# Mutating a minibinder against a bacterial glutamine amidotransferase domain

The binder covers a mostly helical surface of a bacterial glutamine amidotransferase (GATase1) domain, where nonpolar side chains lie among charged and polar ones.

Target sequence: MKHILVIIHQPTSETGRLGQILTSYGYQLDIRLPSHGDSLPGYLDKHDAVIVFGGSMSANDENISPHIRTELNWIPLVLESKKPYLGICLGAQLLAKVLGAKVSVHPQDIHEIGYFPITPTIEGQDYFHDLEYVYQWHREGFELPSGAVLLATGKTFENQAFCYEKTAYGLQFHPEINGALMQRWIERDMEQLTLPGSQSVIEQLRRHRLYGIQGEKWLKTFIPLWINSIQSEQRLQLEKRSD

Starting binder: MSLEEKIKKLRKKAAKLAKKIEGLDELVDILDDVYDNPEESPDLEYELKLVEKILKKAEKYVKKKKKKK

Backbone model:
């Protein structure tokens, strides 16, 4: 049985469409909540990949939120293991920070809340050519880390997706969104829908109808590409040992 | 109630409220699209729940405005 280590940052966090697809592929999800005392494993022998989801805290909160410091200290172990890593929103910002990049708000404090366009880079065409609009709920963005390959760009926040050493991906947007999560996030944070860069509930609903299926189809294509990035490397390493 | 009847009921309510609340005409357009193309809805059940919530809030707003003189 294959296992995915999943880091969430609030008890109410859900894996959405990403968890649904992974479960349909036969993966079990080992869900950990470090903010509430769950440990982060020192060895990833029992996990095929790692996903770090978003949260309401900042990647810059390591001095006031002990779990952020714990995650920042732990992510290098994941990178050293060469296991596939997928960071979503906060999870991408934590990865970027580990790699030495800055995480900050937009200079004019503009948010992205709702469905926003992205543009694949030349390097990102094979991954993102069929993904036009992505769901966003964030205030901070990240610099492109040194040594990372930029895969997608946006207007308000330029860096939208990157890959580091072929196995670690950071996505500023939320590919896990589905109708249930969108409803819950809107209900929880309705007051944010007046912020610069936010979309009304009706506009989010309209764009979800236009782009939600596209996002689901993209995720089904992306997951195997991401997970299989390590399978070839692991086979090669085992073959070298047996020699 | 059939899915088609539910959508028509919501559309009728949205159209009535759109006469009193700016911006709700966009919701009528969405409901027409949902009625004509339900298979294109990624999460139809939850989309309709959001519509219901928008309309419920709109009804309360109109009701409170009528109490003010």
């Amino acid at each position: 049985m294959k296992h995915i280590l999943v880091i969430i940052h609030q008890p109410t966090s859900e894996t959405g469409r990403l968890g649904q697809i992974l479960t349909s592929y036969g993966y079990q999800l080992d869900i950990r909540l470090p903010s509430h005392g769950d440990s982060l494993p020192g060895y990833l022998d029992k996990h095929d990949a790692v996903i770090v989801f978003g949260g309401s805290m900042s990647a810059n909160d390591e001095n006031i939120s002990p779990h952020i410091r714990t995650e920042l200290n732990w992510i290098p172990l994941v990178l050293e293991s060469k296991k596939p890593y997928l960071g979503i929103c906060l999870g991408a910002q934590l990865l970027a920070k580990v790699l030495g990049a800055k995480v900050s708000v937009h200079p004019q404090d503009i948010h992205e809340i709702g469905y926003f366009p992205i543009t694949p880079t030349i390097e990102g065409q094979d991954y993102f050519h069929d993904l036009e609009y992505v769901y966003q709920w964030h205030r901070e963005g990240f610099e492109l880390p040194s040594g990372a390959v930029l895969l997608a760009t946006g207007k308000t926040f330029e860096n939208q997706a990157f890959c580091y050493e072929k196995t670690a991906y950071g996505l500023q947007f939320h590919p896990e969104i589905n109708g249930a999560l969108m409803q819950r996030w809107i209900e929880r944070d309705m007051e944010q829908l007046t912020l610069p860069g936010s979309q009304s509930v009706i506009e989010q609903l309209r764009r979800h109808r236009l782009y939600g299926i596209q996002g689901e189809k993209w995720l089904k294509t992306f997951i195997p590409l991401w997970i299989n990035s390590i399978q070839s490397e692991q086979r090669l390493q085992l073959e070298k040992r047996s020699d | 109630m059939s899915l088609e009847e539910k959508i028509k009921k919501l559309r009728k309510k949205a159209a009535k409220l759109a006469k009193k609340i700016e911006g709700l005409d966009e919701l009528v357009d969405i409901l027409d699209d949902v009625y004509d193309n339900p298979e294109e809805s990624p999460d139809l059940e939850y989309e309709l729940k959001l519509v219901e919530k928008i309309l419920k809030k709109a009804e309360k707003y109109v009701k409170k405005k009528k109490k003010k003189k």

All structures and binding changes here are computed from predicted interfaces, not measured. Each variant is made from the running best, initially the starting design, and compared with it. Mutations are always in the 69-residue binder; its contact partners belong to the target.

## E26K/L31I/E40K

Binder E26 sits near the target's like-charged E203, L31 makes no steady contact, and E40 grazes R209 and I213. Is E26K/L31I/E40K tolerated without loss of affinity?

Yes, and predicted affinity even improves, making this the running best. K26 brushes I202, K40 still grazes its neighbours, and binder E47 now packs against R209. Relief of charge repulsion may help, though no mutation is isolated.

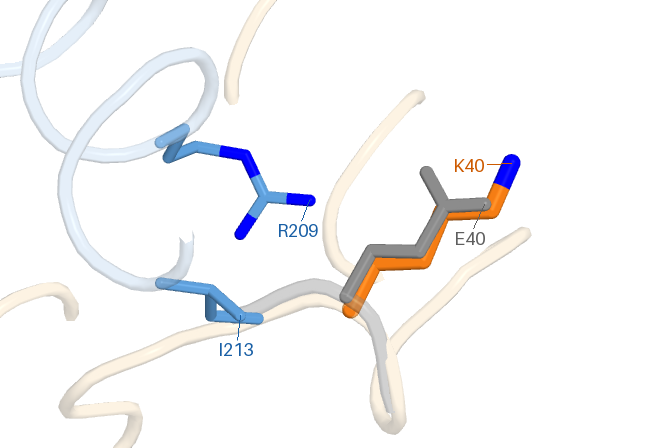
E40K beside target R209 and I213, with the old side chain gray, the new one orange and target residues blue. Dashes in these pictures mark polar contacts in a single prediction; the description keeps to bonds found in a majority of the models.

## L27Q/S41A/P42M

Binder L27 skims I202 and L205; in the loop, S41 hydrogen-bonds to R209 and P42 rests on H208, R209 and G212. With L27Q/S41A/P42M, does the binder become less sticky?

Yes, far less, by prediction, and no reliable pose emerges. Burying a polar glutamine or loosening the proline-stiffened loop could be responsible.

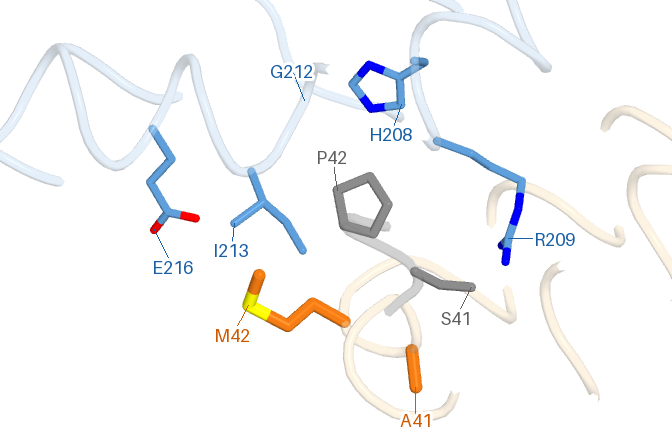
P42M and S41A laid onto the earlier design's pose, near target H208, R209, G212, I213 and E216.

## I54V

I54, in the binder's third helix, lies against V201 and I202. True or false: I54V would cost some binding.

False; modelled binding improves, and I54V is carried forward. Valine keeps both contacts, and binder L50 gains I186, although some contacts elsewhere disappear. A smaller, still nonpolar side chain may let the helix settle better.

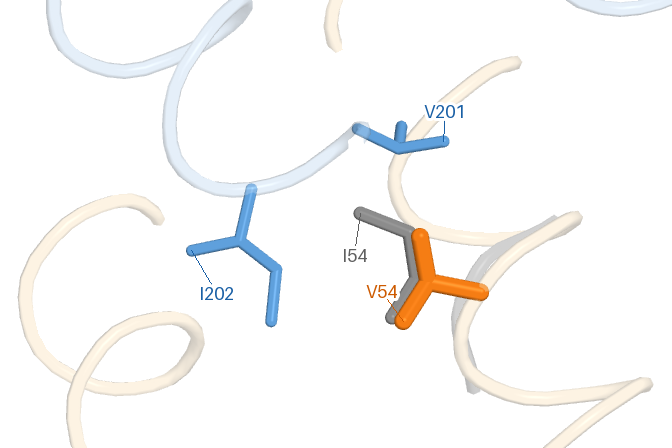
I54V beside target V201 and I202.

## D43S/L50K

Binder D43 forms a salt bridge with target R17 and hydrogen bonds to H208 and the G179 backbone. L50 nestles among Q183, I186, V201 and L205. Is D43S/L50K tolerated?

No, predicted affinity falls sharply, with no dependable pose. Lysine would bring a charge into largely nonpolar surroundings, though the loss of aspartate may also count.

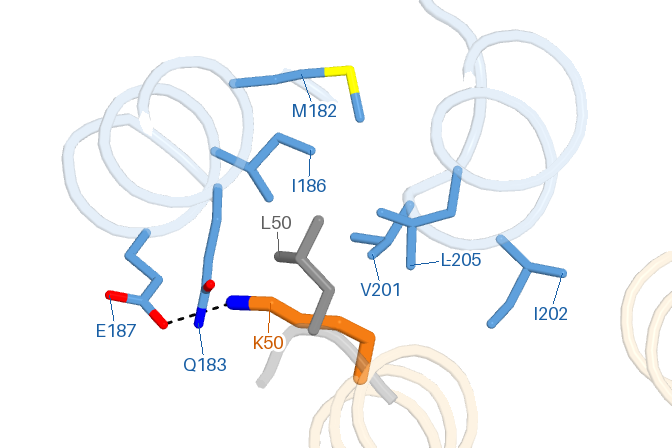
L50K amid target Q183, I186, V201 and L205.

## D43K/E47D

Binder D43 pairs with target R17, while E47 lies along L205 and H208 and forms a salt bridge with R209. Does D43K/E47D make the binder less sticky?

Yes, much less in the model, which cannot place it confidently. Lysine could repel R17, or the shorter acid could reach its partners poorly.

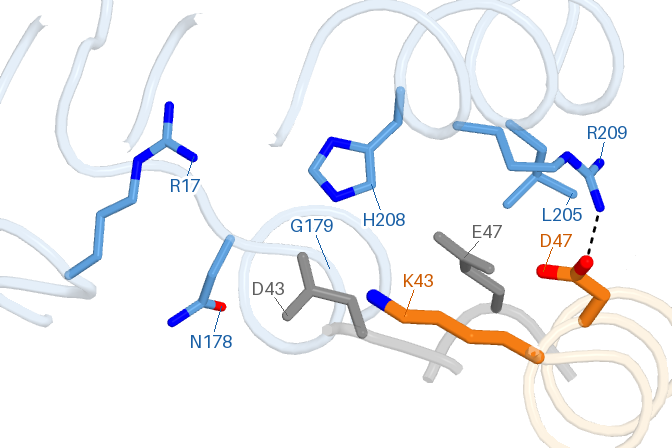
E47D and D43K near target R17, G179, L205, H208 and R209.

## D43S/L44P

Binder D43 links to target R17, G179 and H208; L44 just reaches R209. True or false: D43S/L44P would cost binding.

False; predicted binding is about unchanged, and the running best stays. Neither new residue makes steady contact. The aspartate's bonds thus appear dispensable, pointing to L50K as the likelier problem in D43S/L50K.

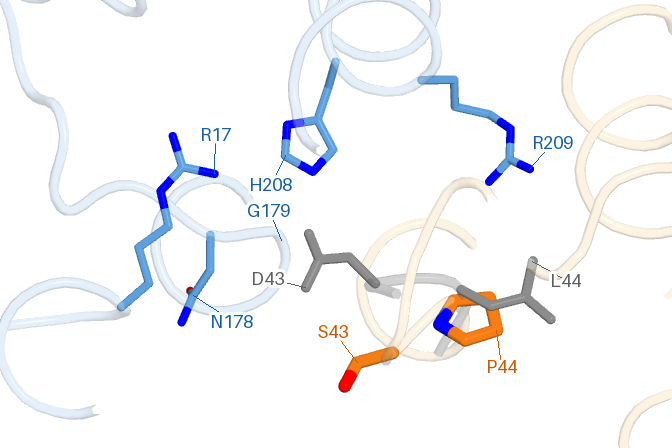
D43S and L44P near target R17, G179, H208 and R209.

## I30V/K53L

Binder I30, in the second helix, touches I202 and R206, and K53 leans on M190. Is I30V/K53L tolerated?

Yes, computed affinity even rises, and both mutations join the running best. V30 keeps only R206, while L53 stays on M190, now joined by binder K57. Leucine plausibly suits the nonpolar methionine, but either mutation could supply the gain.

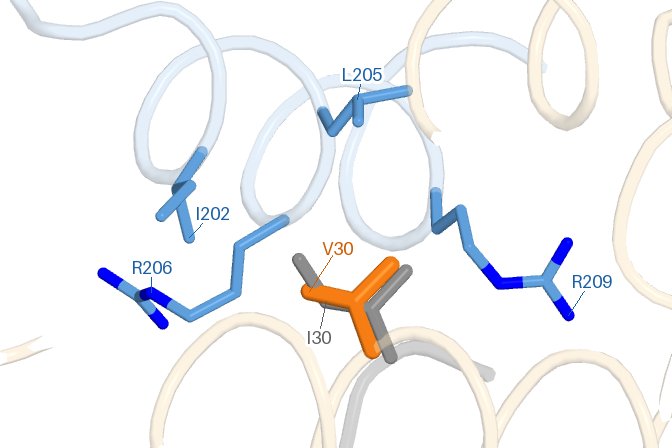
I30V near target I202, L205, R206 and R209.

## R11K/K40A/E47D

Binder R11 has no steady partner, K40 lies against L210 and the like-charged R209, and E47 contacts L205, H208 and R209. Is the R11K/K40A/E47D variant less sticky?

No, it is predicted to be about equally sticky, and is not adopted. A40 only skims the target, but D47 keeps the R209 salt bridge. Either acid seems to serve, which casts suspicion on D43K in D43K/E47D.

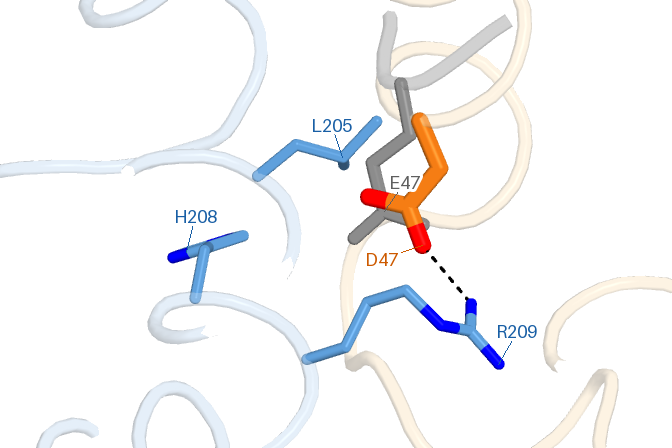
E47D beside target L205, H208 and R209.

## L27A

Binder L27 rests on I202. True or false: L27A would cost binding.

True, binding is lost in the prediction. Alanine still touches I202, but binder E47 loses H208. Leucine's larger nonpolar surface probably fills this space better.

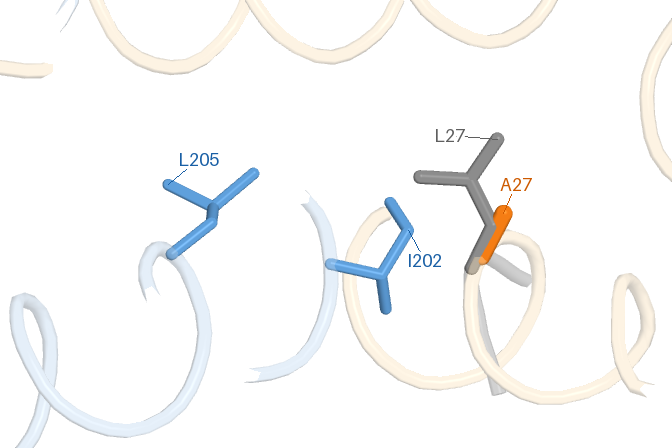
L27A near target I202 and L205.

## V30T/Y46H/K57N

Binder V30 meets R206, Y46 covers G179 and A180, and K57 touches M190. Is V30T/Y46H/K57N tolerated?

No, predicted affinity drops. T30 shifts to L205, H46 adds a hydrogen bond to Q183, and N57 scarcely reaches M190. Reduced nonpolar surface across these positions may outweigh the new bond.

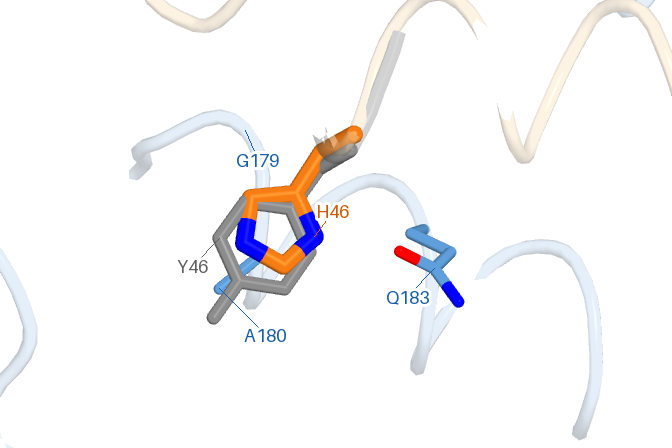
Y46H beside target G179, A180 and Q183.

## K49R

Binder K49 lies against Q183. With K49R, does the binder become less sticky?

No, modelled stickiness is much the same, so the running best keeps lysine. Arginine makes the same contact, suggesting that either long, positive side chain fits.

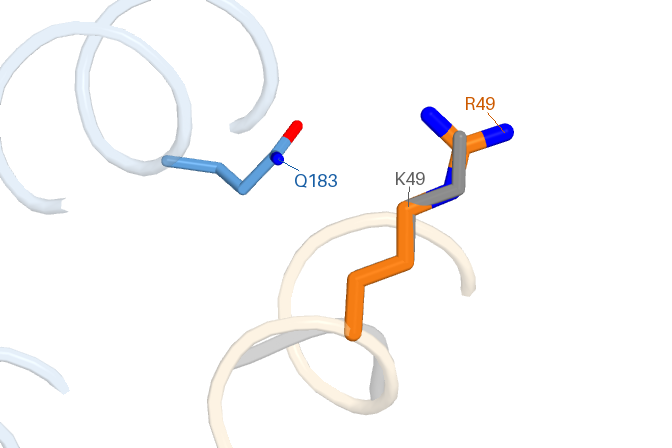
K49R beside target Q183.

## V34I/K40R/L50F

Binder V34 and K40 both touch R209, K40 also meets L210, and L50 sits among Q183, I186, V201 and L205. True or false: V34I/K40R/L50F would cost binding.

True, and the predicted loss is large. I34 keeps R209 and R40 only grazes the target. F50 trades I186 and V201 for G179 and M182, hinting that a ring fits poorly in leucine's place.

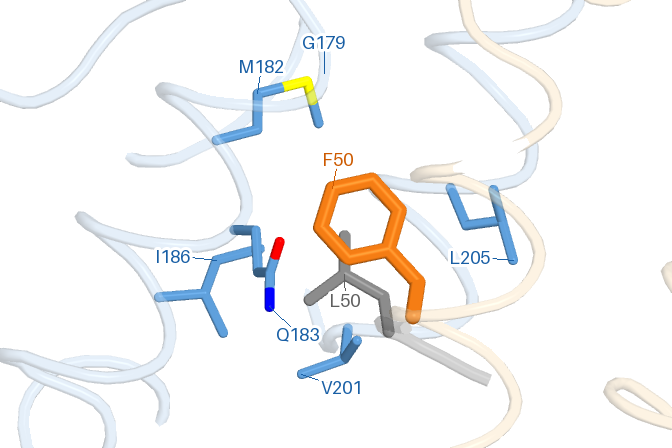
L50F among target G179, M182, Q183, I186, V201 and L205.

## L24M/V30A/E47N

Binder L24 brushes I202, V30 touches R206, and E47 forms its salt bridge with R209. Is L24M/V30A/E47N tolerated?

No, computed affinity collapses, and no convincing pose remains. Asparagine lacks the charge that both acids offer R209, making it a plausible cause, although the other mutations may contribute.

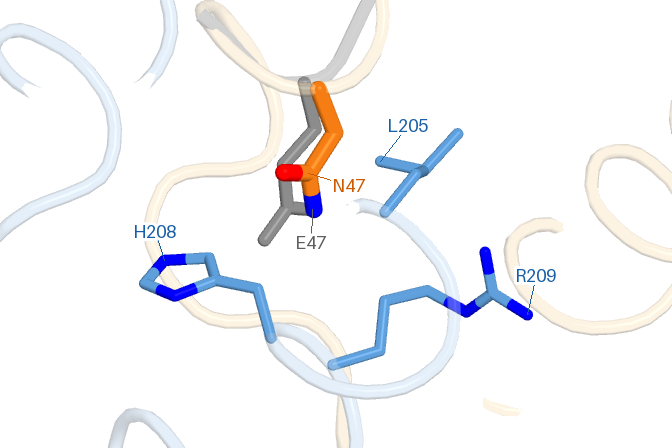
E47N near target L205, H208 and R209.

## Y46N/V54N

Binder Y46 covers G179 and A180, and V54 lies on V201 and I202. Does Y46N/V54N make the binder less sticky?

Yes, much less, according to the model. N46 gains hydrogen bonds to Q183 and the A180 backbone, while N54 hardly touches its nonpolar neighbours. Again, added polar bonds seem unable to replace lost packing.

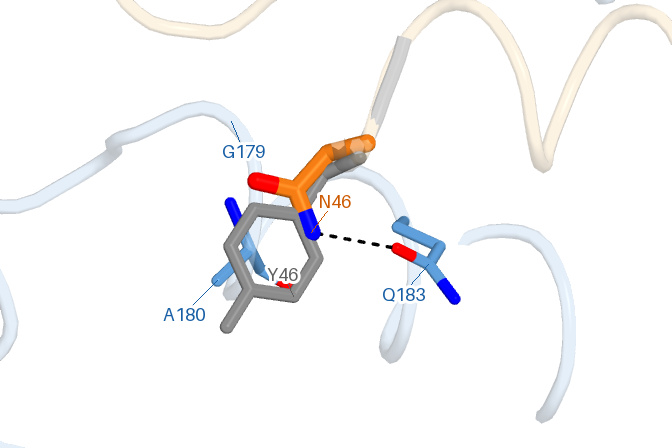
Y46N beside target G179, A180 and Q183.

## K40R/L50Y

Binder K40 contacts R209 and L210, and L50 contacts Q183, I186, V201 and L205. True or false: K40R/L50Y would cost binding.

True, predicted binding falls steeply. R40 makes only glancing contacts, Y50 loses I186, and binder L53 leaves M190. The ring may be too bulky, but both aromatic variants at position 50 include K40R, so the cause is not isolated.

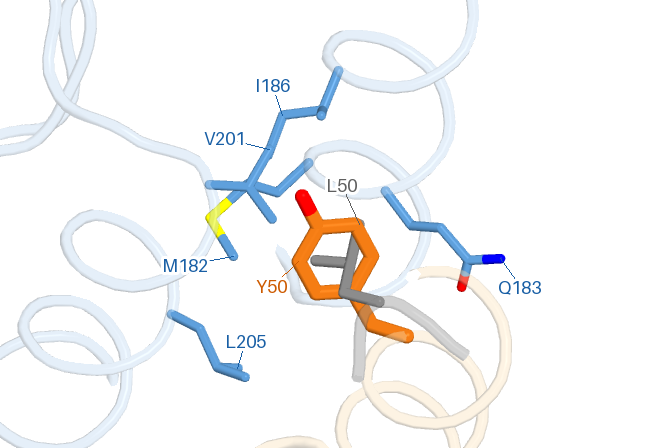
L50Y among target M182, Q183, I186, V201 and L205.

## D33W/Y46V/L53W

Binder D33 holds R209 through a salt bridge and a backbone hydrogen bond, Y46 covers G179 and A180, and L53 meets M190. Is D33W/Y46V/L53W tolerated?

No, expected affinity drops heavily, and the pose becomes uncertain. The missing acid, the lost tyrosine ring or crowding by tryptophans could each explain this.

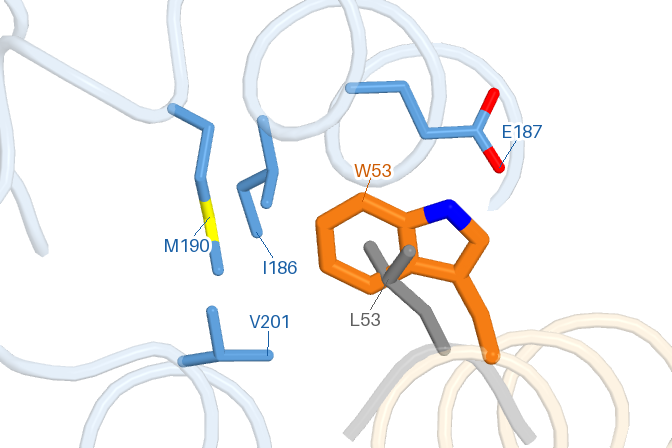
L53W near target I186, E187, M190 and V201.

## L27N

Binder L27 sits against I202. With L27N, does the binder become less sticky?

Yes, far less in the prediction. Asparagine still touches I202, but binder E47 loses H208 and L50 loses L205. Since the penalty exceeds alanine's, a polar group seems more disruptive here than a small nonpolar one.

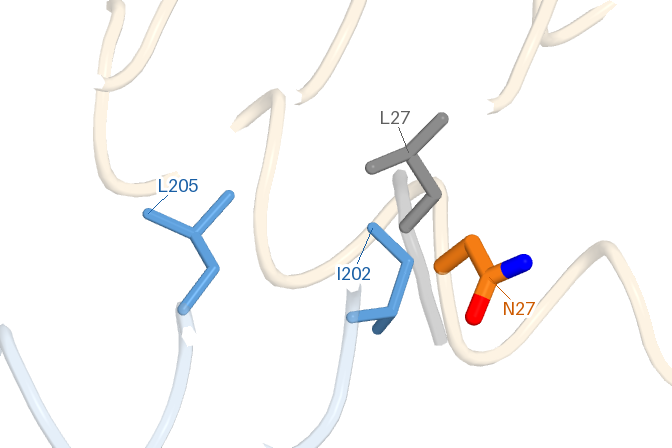
L27N near target I202 and L205.

## The final design and what the target wants

The best design carries E26K/I30V/L31I/E40K/K53L/I54V. It has a confidently modelled interface and is predicted to bind far better than the start.

Final binder: MSLEEKIKKLRKKAAKLAKKIEGLDKLVDVIDDVYDNPEKSPDLEYELKLVELVLKKAEKYVKKKKKKK

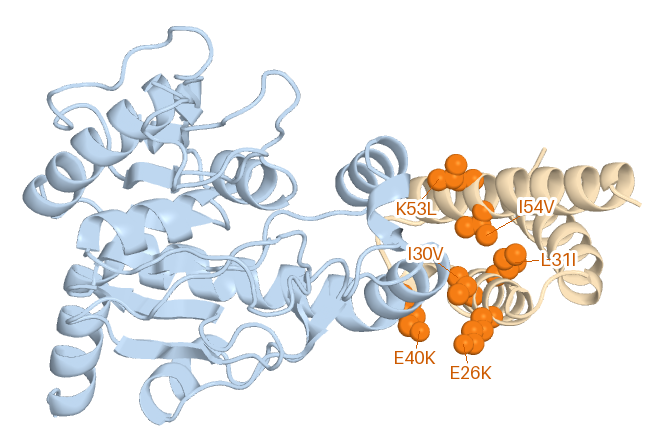
The whole final complex, with the target pale blue, the binder pale orange and side chains that differ from the start as orange spheres.

The predictions favor medium-sized nonpolar side chains over the target's I186, M190, V201, I202 and L205. Single mutations support leucine at binder position 27 and valine at 54. Combined mutations suggest leucine at 50 and 53, valine at 30, and tyrosine at 46 to cover target G179 and A180.

Target R209 is the polar hub, and the predictions favor keeping acids at binder positions 33 and 47, with either glutamate or aspartate at 47. Binder positions 40 and 49 allow some variation, and 43 appears to accept serine.

They argue against polar residues at binder positions 27 and 54, charge or aromatic bulk at 50, a positive charge at 43, and trading nonpolar packing for extra hydrogen bonds. Only the warning at 27 rests on a single mutation; the others are inferred from combinations.